Side-chain substitutions in a nanobody against a Prunus LEA-2 protein

The target was a late embryogenesis abundant protein from Prunus containing an LEA-2 subgroup domain.

Target sequence: MTHPETYKVPEFNVTNAQLNRLNYTETNHTLSYNLALNITLTNPNKKILFKLTDIQVIAYHQNKRFGLVTLMDRQTLFDQNPKSSSVFNNAVIQGWKPMMFEEPVLPNADLYNIDVVIAFREKGGGLSGQVMCNLKLPLSFNGTSWNCYKTTKCSKVFYYRGS

Starting nanobody (the binder), numbered sequentially along its chain: QVQLVESGGGLVQAGGTLKLSCAASGSIDSFLGMAWYRQAPGKQRELVASIGFLDTTIYADSVKGRFTISKDNAENTLYLRMNSLKPEDTAVYYCKAQSIGSGKVEDYWGQGTQVTVSS

Predicted structure:
Amino acid sequence: MTHPETYKVPEFNVTNAQLNRLNYTETNHTLSYNLALNITLTNPNKKILFKLTDIQVIAYHQNKRFGLVTLMDRQTLFDQNPKSSSVFNNAVIQGWKPMMFEEPVLPNADLYNIDVVIAFREKGGGLSGQVMCNLKLPLSFNGTSWNCYKTTKCSKVFYYRGS
Amino acid sequence: QVQLVESGGGLVQAGGTLKLSCAASGSIDSFLGMAWYRQAPGKQRELVASIGFLDTTIYADSVKGRFTISKDNAENTLYLRMNSLKPEDTAVYYCKAQSIGSGKVEDYWGQGTQVTVSS
């Protein structure tokens, strides 16, 4: 006798990350950034299909949001089959933003703490969720090979189902 | 540490309107989300409304169409506009924020503001 499958939430992994720019200009309090990510979405369920939409990736440094990228807009429905994975390659968060930091953004740090939040919705159920991926990244420069990156599993932060 | 201070509560007659404010000590643009909860005497604290990632809003069924959650990033303030108030809305209203702290999610709560709706 098999028992019914218990619902399992979407799993996200950052399988590669490259921090190409993280420059803070003290005179005008502006952060300039470029972060490239490879993200894997996995459906760990045996039979339950995910119908996901509105997948957004938000980057943080020193607990401050600095940028975002959309993997899937609200109008696109993304089906993730049971026991399968999908890859979002080269999701790039880049730009500049006025901001203030509590501690200096050191130009020559060995590793930078970058937290990434992935937010998603499921069609038809009022479900929304967020996962957080804690990254520690060196600053890369032009001409640098893609880094050897250890996959980071993202942890559930928030999971809300409407009535 | 994030500090949240609610204001705008008071006594109002049924059918009236109130606007609650929640001032934050830090930039609310960086929060993972903010919410209003309420707790009536002898009852559990319940979600009233939340505003989260990219300003996505969620409302309790009991307040849909009557209450509006909003925020002002420049003023670091969360609002709850409450229309068509009912005696059942009488409660202490609390502001909640979720922020990243030291690589983990931290919850912050205000002290609450009393809303009393007379019949």

All structures and outcomes described here were computed predictions, untested by experiment.

The first variant changed Ile100 to Phe in the binder's CDR3, and its predicted binding fell below that of the starting design. Ile100 had packed against the target's Tyr60, Asn63, Asp115 and Met132, with a backbone hydrogen bond to Asn63. The variant could not be placed on the target with confidence, so its contacts offered no explanation. The starting design remained the template, the best design so far and the basis for the next variant.

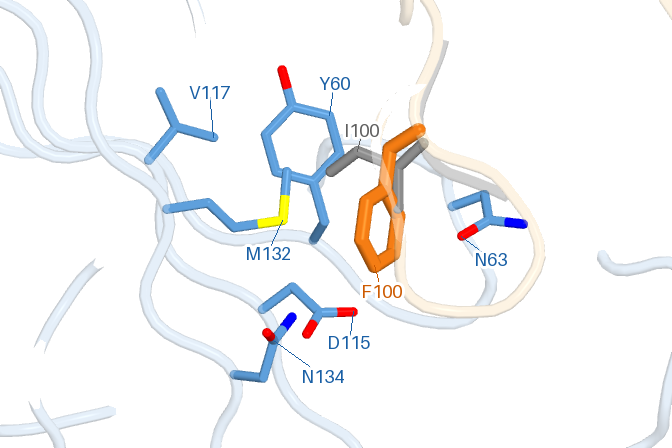
Ile100 to Phe near the target's Tyr60, Asn63, Asp115 and Met132, with the old side chain gray, the new one orange and target residues blue. In every panel, a dashed line is a polar contact in that particular model; the text follows the consensus of the predictions, so the two can differ.

A substitution in CDR2, Phe53 to Trp, left predicted binding essentially unchanged. Both rings lay against the target's Ile58 and Ala119, and elsewhere the binder's own Ile58 gained contact with target Ser128. This nonpolar patch apparently accepted a larger aromatic group without rewarding it, and Phe53 was retained.

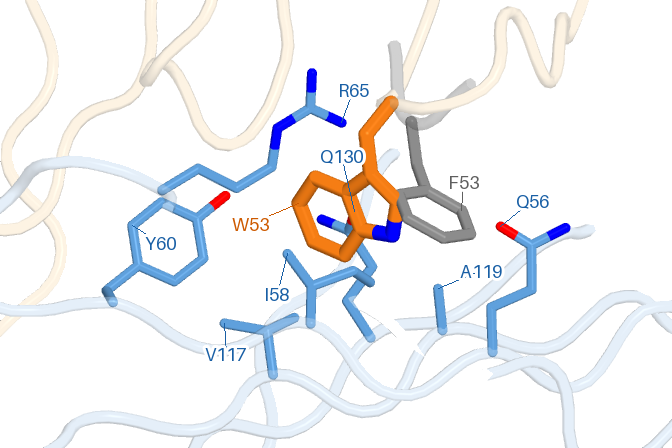
Phe53 to Trp beside the target's Ile58 and Ala119.

With Leu54 to Phe, also in CDR2, the binder was predicted to bind far better than the template. Leucine had packed only against the target's Gln56, whereas phenylalanine also reached Asp54, Ala119, Phe120 and Arg121. A broad, flat ring can cover both nonpolar side chains and the aliphatic portions of polar ones, which probably explained the gain. Although binder Ile100 lost its packing against target Asn63, this variant became the template.

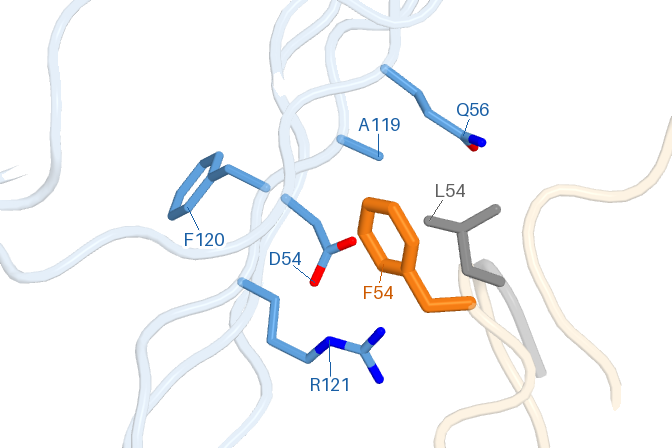
Leu54 to Phe among the target's Asp54, Gln56, Ala119, Phe120 and Arg121, with the old binder laid onto the new pose.

Ile100 to Phe was then made on the new template, and the computed affinity was lower. Isoleucine had packed against the target's Tyr60 and Met132. The ring kept those contacts and added Asn63, Asp115 and Val117, but the backbone hydrogen bond to Asn63 disappeared. Wider contact had perhaps come at the cost of a well-seated loop, and the substitution was discarded.

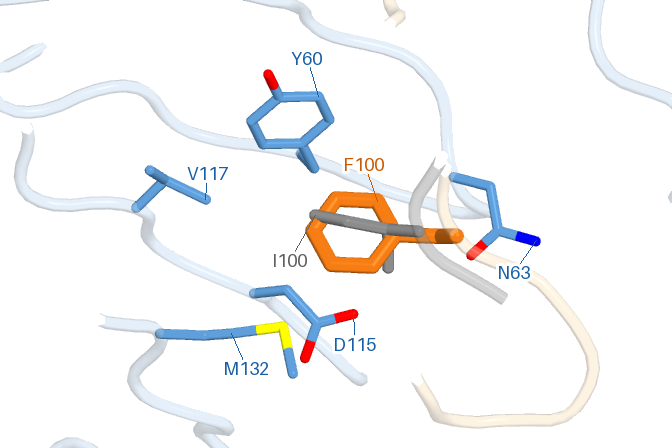
Ile100 to Phe with the target's Tyr60, Asn63, Asp115, Val117 and Met132.

Together, Leu32 to Asp in CDR1 and Gln98 to Leu in CDR3 seemed in the model to disfavor complex formation strongly. In the template, Leu32 rested on the target's Val117, while Gln98 only grazed Phe158. No reliable binding arrangement emerged for the variant. Placing a carboxylate against a nonpolar surface is usually costly, but this pair alone could not show which substitution was responsible. Neither was kept.

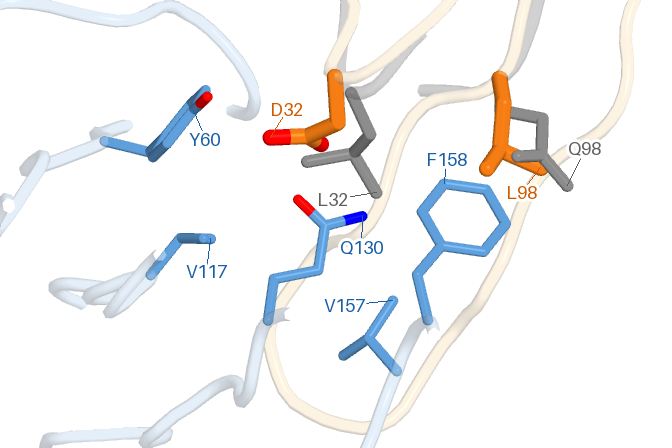
Leu32 to Asp and Gln98 to Leu near the target's Tyr60, Val117 and Phe158, with the variant laid onto the earlier design's pose.

The variant combining Asp29 to Met and Phe31 to Tyr, both in CDR1, fell far short of the template in predicted binding. Asp29 had formed a salt bridge with the target's Lys97, which methionine could not replace, and Phe31 had lightly touched Tyr60. The variant's position on the target was uncertain, and the effects of the two substitutions could not be separated. The template stood.

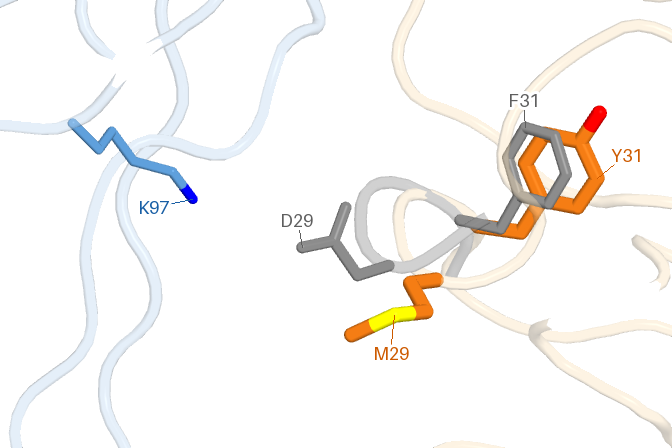
Asp29 to Met and Phe31 to Tyr, shown with the target's Lys97.

Gln98 to Leu was next made alone, with no appreciable change in predicted binding. The faint contact with target Phe158 gave way to no consistent contact, while binder Leu32 gained packing against target Tyr60, and Ile100 against Asn63. The substitution was not adopted, but its neutrality pointed to Leu32 to Asp as the likely cause of the earlier pair's large decline.

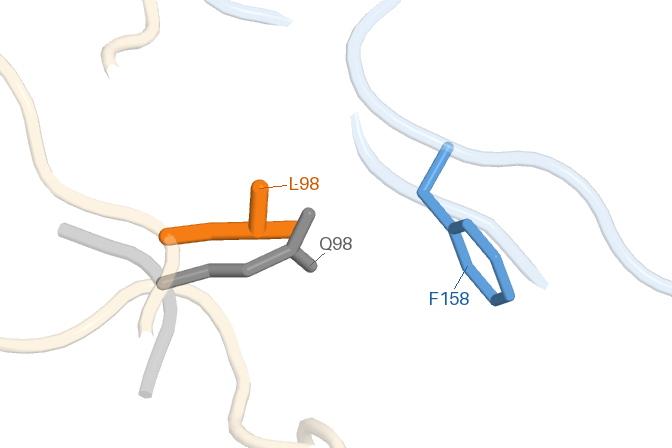
Gln98 to Leu near the target's Phe158.

Carrying Phe31 to Trp, the binder was expected to perform far worse than the template. Phenylalanine had only brushed the target's Tyr60, and tryptophan made no lasting contact, yet neighboring Ser30 lost its hydrogen bond to the backbone of target Arg65. Phe31 may therefore have supported the shape of CDR1, a role sensitive to added bulk and consistent with the earlier Tyr31 variant. Phenylalanine was retained.

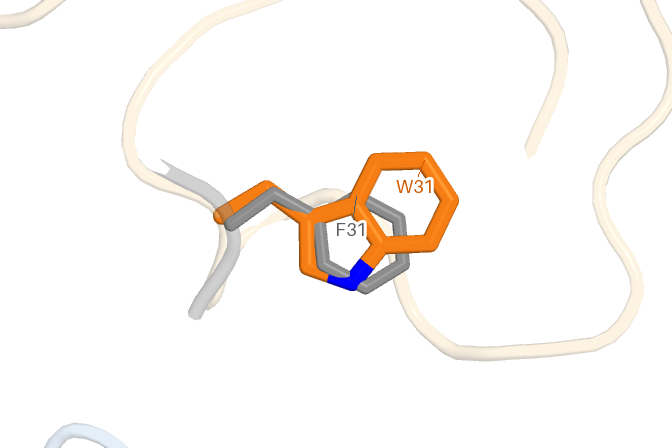
Phe31 to Trp, with no target residue close enough to be drawn.

The Ile100 to Pro variant had a higher predicted affinity than the template. Proline still packed against the target's Tyr60, although the Met132 contact and the hydrogen bond to Asn63 were absent from this model. Farther along CDR3, the backbones of Ser102 and Gly103 gained hydrogen bonds to target Asp115. In CDR2, Thr56 exchanged a hydrogen bond to target Arg121 for packing against Tyr160.

Proline restricts the backbone and may have held CDR3 in a shape suited to Asp115. Together with the phenylalanine results, this suggested that loop geometry mattered more than side-chain area at position 100. The variant became the template.

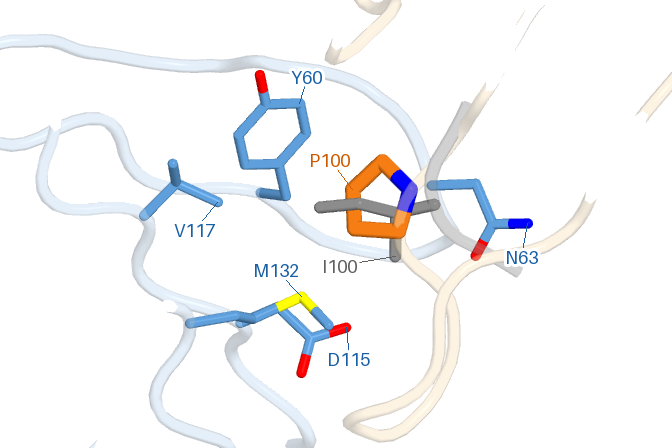
Ile100 to Pro with the target's Tyr60, Asn63, Asp115 and Met132.

Relative to this template, Thr56 to Val with Gly103 to Pro was predicted to disfavor complex formation. Val56 lost the packing against target Tyr160 and only skimmed Arg121 and Ser128. Pro103 lay loosely by the target's Met132 and Asn134, and both backbone hydrogen bonds to Asp115 vanished.

Proline has no amide hydrogen to donate, which may have contributed, although its effect was not isolated. New contacts from binder Leu32 to target Tyr60, Pro100 to Asn63 and the Gly101 backbone to Asn134 evidently did not compensate. The pair was dropped.

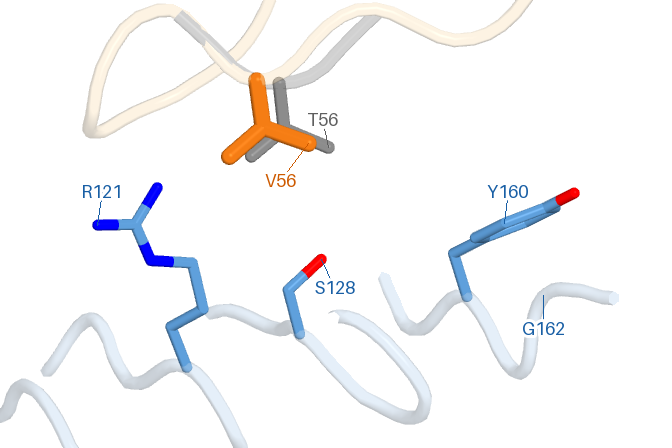
Thr56 to Val near the target's Arg121, Ser128 and Tyr160.

The variant with Thr56 to Pro and Ile58 to Val also underperformed the template in predicted binding. Both new side chains still packed against the target's Tyr160, but contacts shifted elsewhere. Binder Ser30 traded its hydrogen bond to target Arg65 for a backbone bond to Tyr60, Leu32 gained the target's Gln130 and Phe158, and Phe53 lost Val117. These mixed changes gave no clear cause for the decline, and neither substitution was kept.

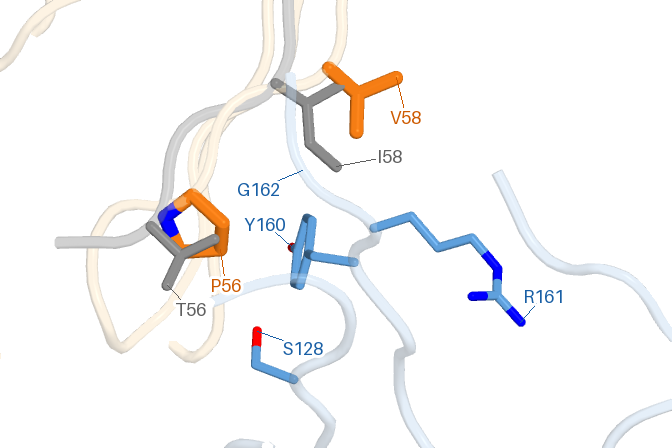
Thr56 to Pro and Ile58 to Val near the target's Ser128 and Tyr160.

Gly103 to Leu and Val105 to Leu were introduced together in CDR3, and predicted binding declined sharply. Leu105 packed against the target's Val157 as valine had, but Leu103 made no persistent contact, and positions 102 and 103 again lost their hydrogen bonds to target Asp115. Both replacements of Gly103 had now coincided with this loss, suggesting that the loop needed glycine's small size or backbone freedom, although neither was tested alone. The template was unchanged.

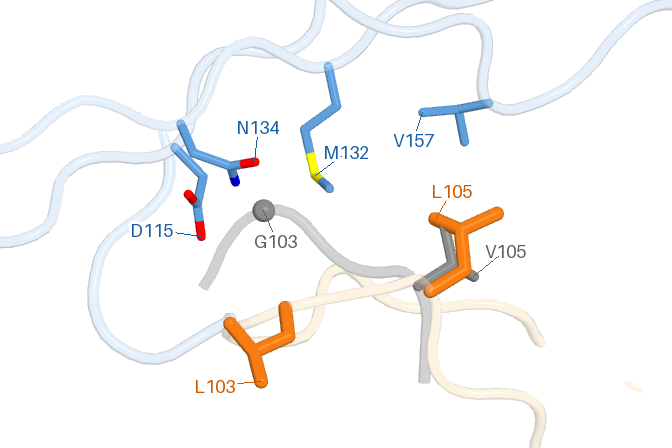
Gly103 to Leu and Val105 to Leu with the target's Asp115, Met132, Asn134 and Val157.

With Thr56 to Ala, the binder was predicted to track the template closely. Alanine preserved the packing against the target's Tyr160, implying that threonine's hydroxyl and branching contributed little in this template. The substitution was not carried forward.

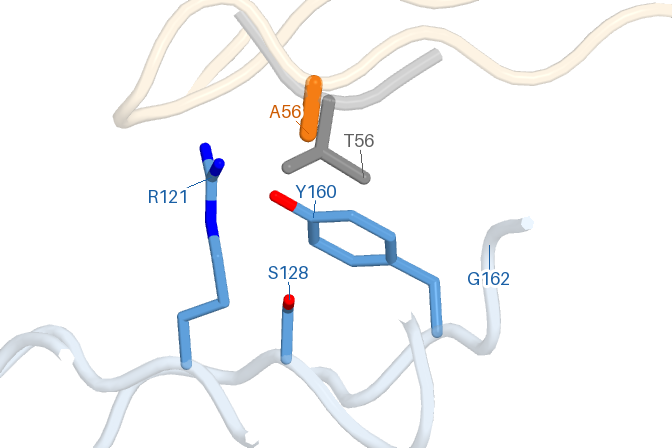
Thr56 to Ala near the target's Arg121 and Tyr160.

For Ser30 to Asp in CDR1 with Gly52 to Ala in CDR2, the computed affinity was higher than the template's. Asp30 kept the hydrogen bond to the backbone of target Arg65 and added packing against Lys64, placing a negative charge beside basic residues. Position 52 exchanged a slight contact with target Tyr160 for one with Gln130. Binder Leu32 gained target Tyr60, while Phe53 lost Val117. Charge complementarity or a stiffer CDR2 could each have helped, and both substitutions entered the template.

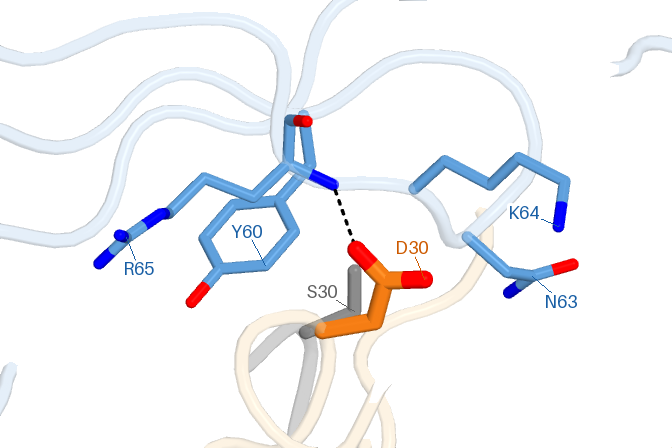
Ser30 to Asp beside the target's Lys64 and Arg65.

Thr56 to Asp together with Ser102 to Asp appeared in the model to favor complex formation. Asp56 still packed against the target's Tyr160, and added a hydrogen bond to it and a salt bridge with Arg121. Asp102 kept the backbone hydrogen bond to target Asp115 and formed a salt bridge with Lys136. Each carboxylate thus found a positive partner without sacrificing the existing contact, a plausible basis for the gain, although their separate shares were unknown. This variant became the template.

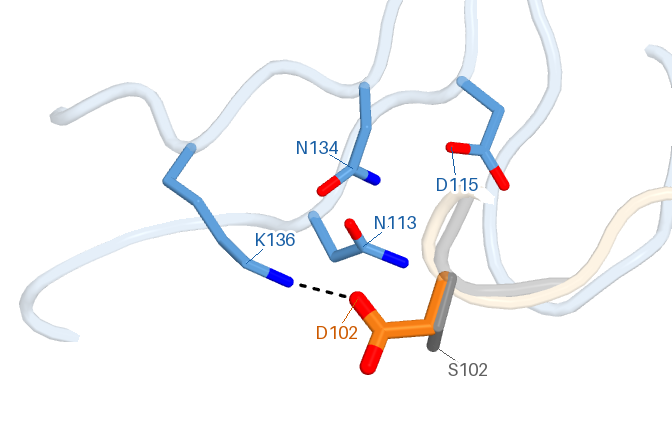
Ser102 to Asp with the target's Asp115 and Lys136.

The variant with Ile58 to Val and Gly101 to Arg paralleled the template in predicted binding. Val58 maintained the packing against target Tyr160. Arg101, like glycine, only grazed the target's Asn63 and Asp115, now brushing Gln62 as well. Binder Pro100 gained packing against Asp115 but lost a backbone hydrogen bond to Asn63, which it had made in this template, and Asp102 lost its salt bridge with target Lys136. With no net benefit, the pair was left out.

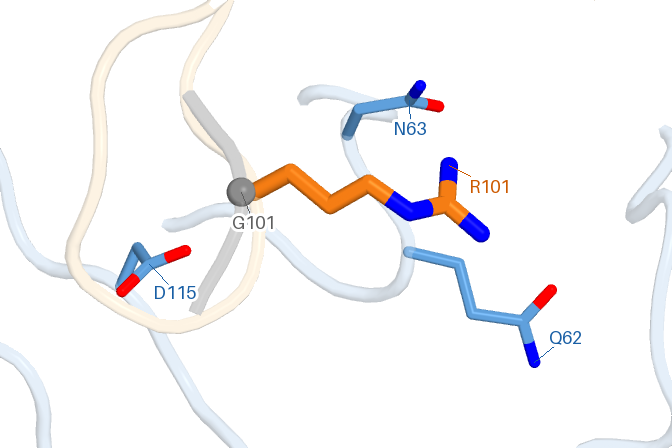
Gly101 to Arg near the target's Gln62, Asn63 and Asp115.

The best design overall therefore carried Ser30 to Asp, Gly52 to Ala, Leu54 to Phe, Thr56 to Asp, Ile100 to Pro and Ser102 to Asp. It was predicted to bind far better than the starting nanobody, with a confidently modelled interface.

Final sequence: QVQLVESGGGLVQAGGTLKLSCAASGSIDDFLGMAWYRQAPGKQRELVASIAFFDDTIYADSVKGRFTISKDNAENTLYLRMNSLKPEDTAVYYCKAQSPGDGKVEDYWGQGTQVTVSS

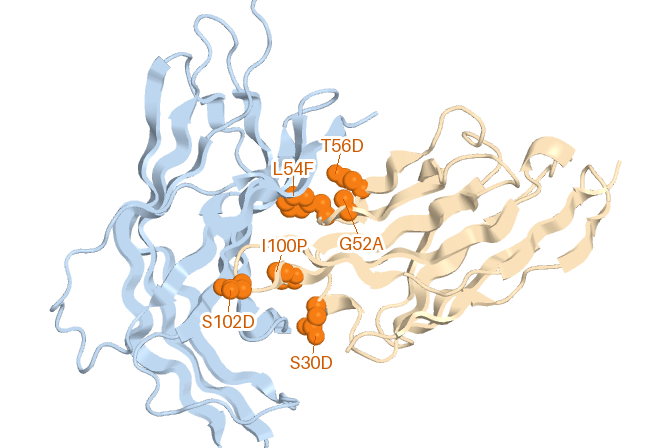
The final complex, with the target pale blue, the binder pale orange and the side chains that differ from the start shown as orange spheres.

On this target, the predictions favored nonpolar packing across the strands, accompanied by acidic residues facing basic ones. The largest single gain came from phenylalanine at binder position 54, covering the target's surface around Gln56, Ala119, Phe120 and Arg121. An aromatic ring at 53 suited target Ile58 and Ala119, and leucine at 32 suited Tyr60 and Val117. The binder's Ala52 and Ile58 lay against target Tyr160, and Val105 against Val157. Aspartates at binder positions 30, 56 and 102, each introduced as part of a pair, complemented the target's Lys64 and Arg65, Arg121, and Lys136, respectively. In CDR3, proline at 100 and glycine at 103 accompanied the backbone hydrogen bonds to target Asp115.

The predictions argued against phenylalanine at binder position 100 and tryptophan at 31. Less directly, they disfavored a negative charge at 32, replacement of Gly103, and the paired variants containing valine or proline at 56 or Met29 with Tyr31. Added bulk was favored where it covered more of the target, as at 54, but not where it came with the loss of a loop's hydrogen bonds.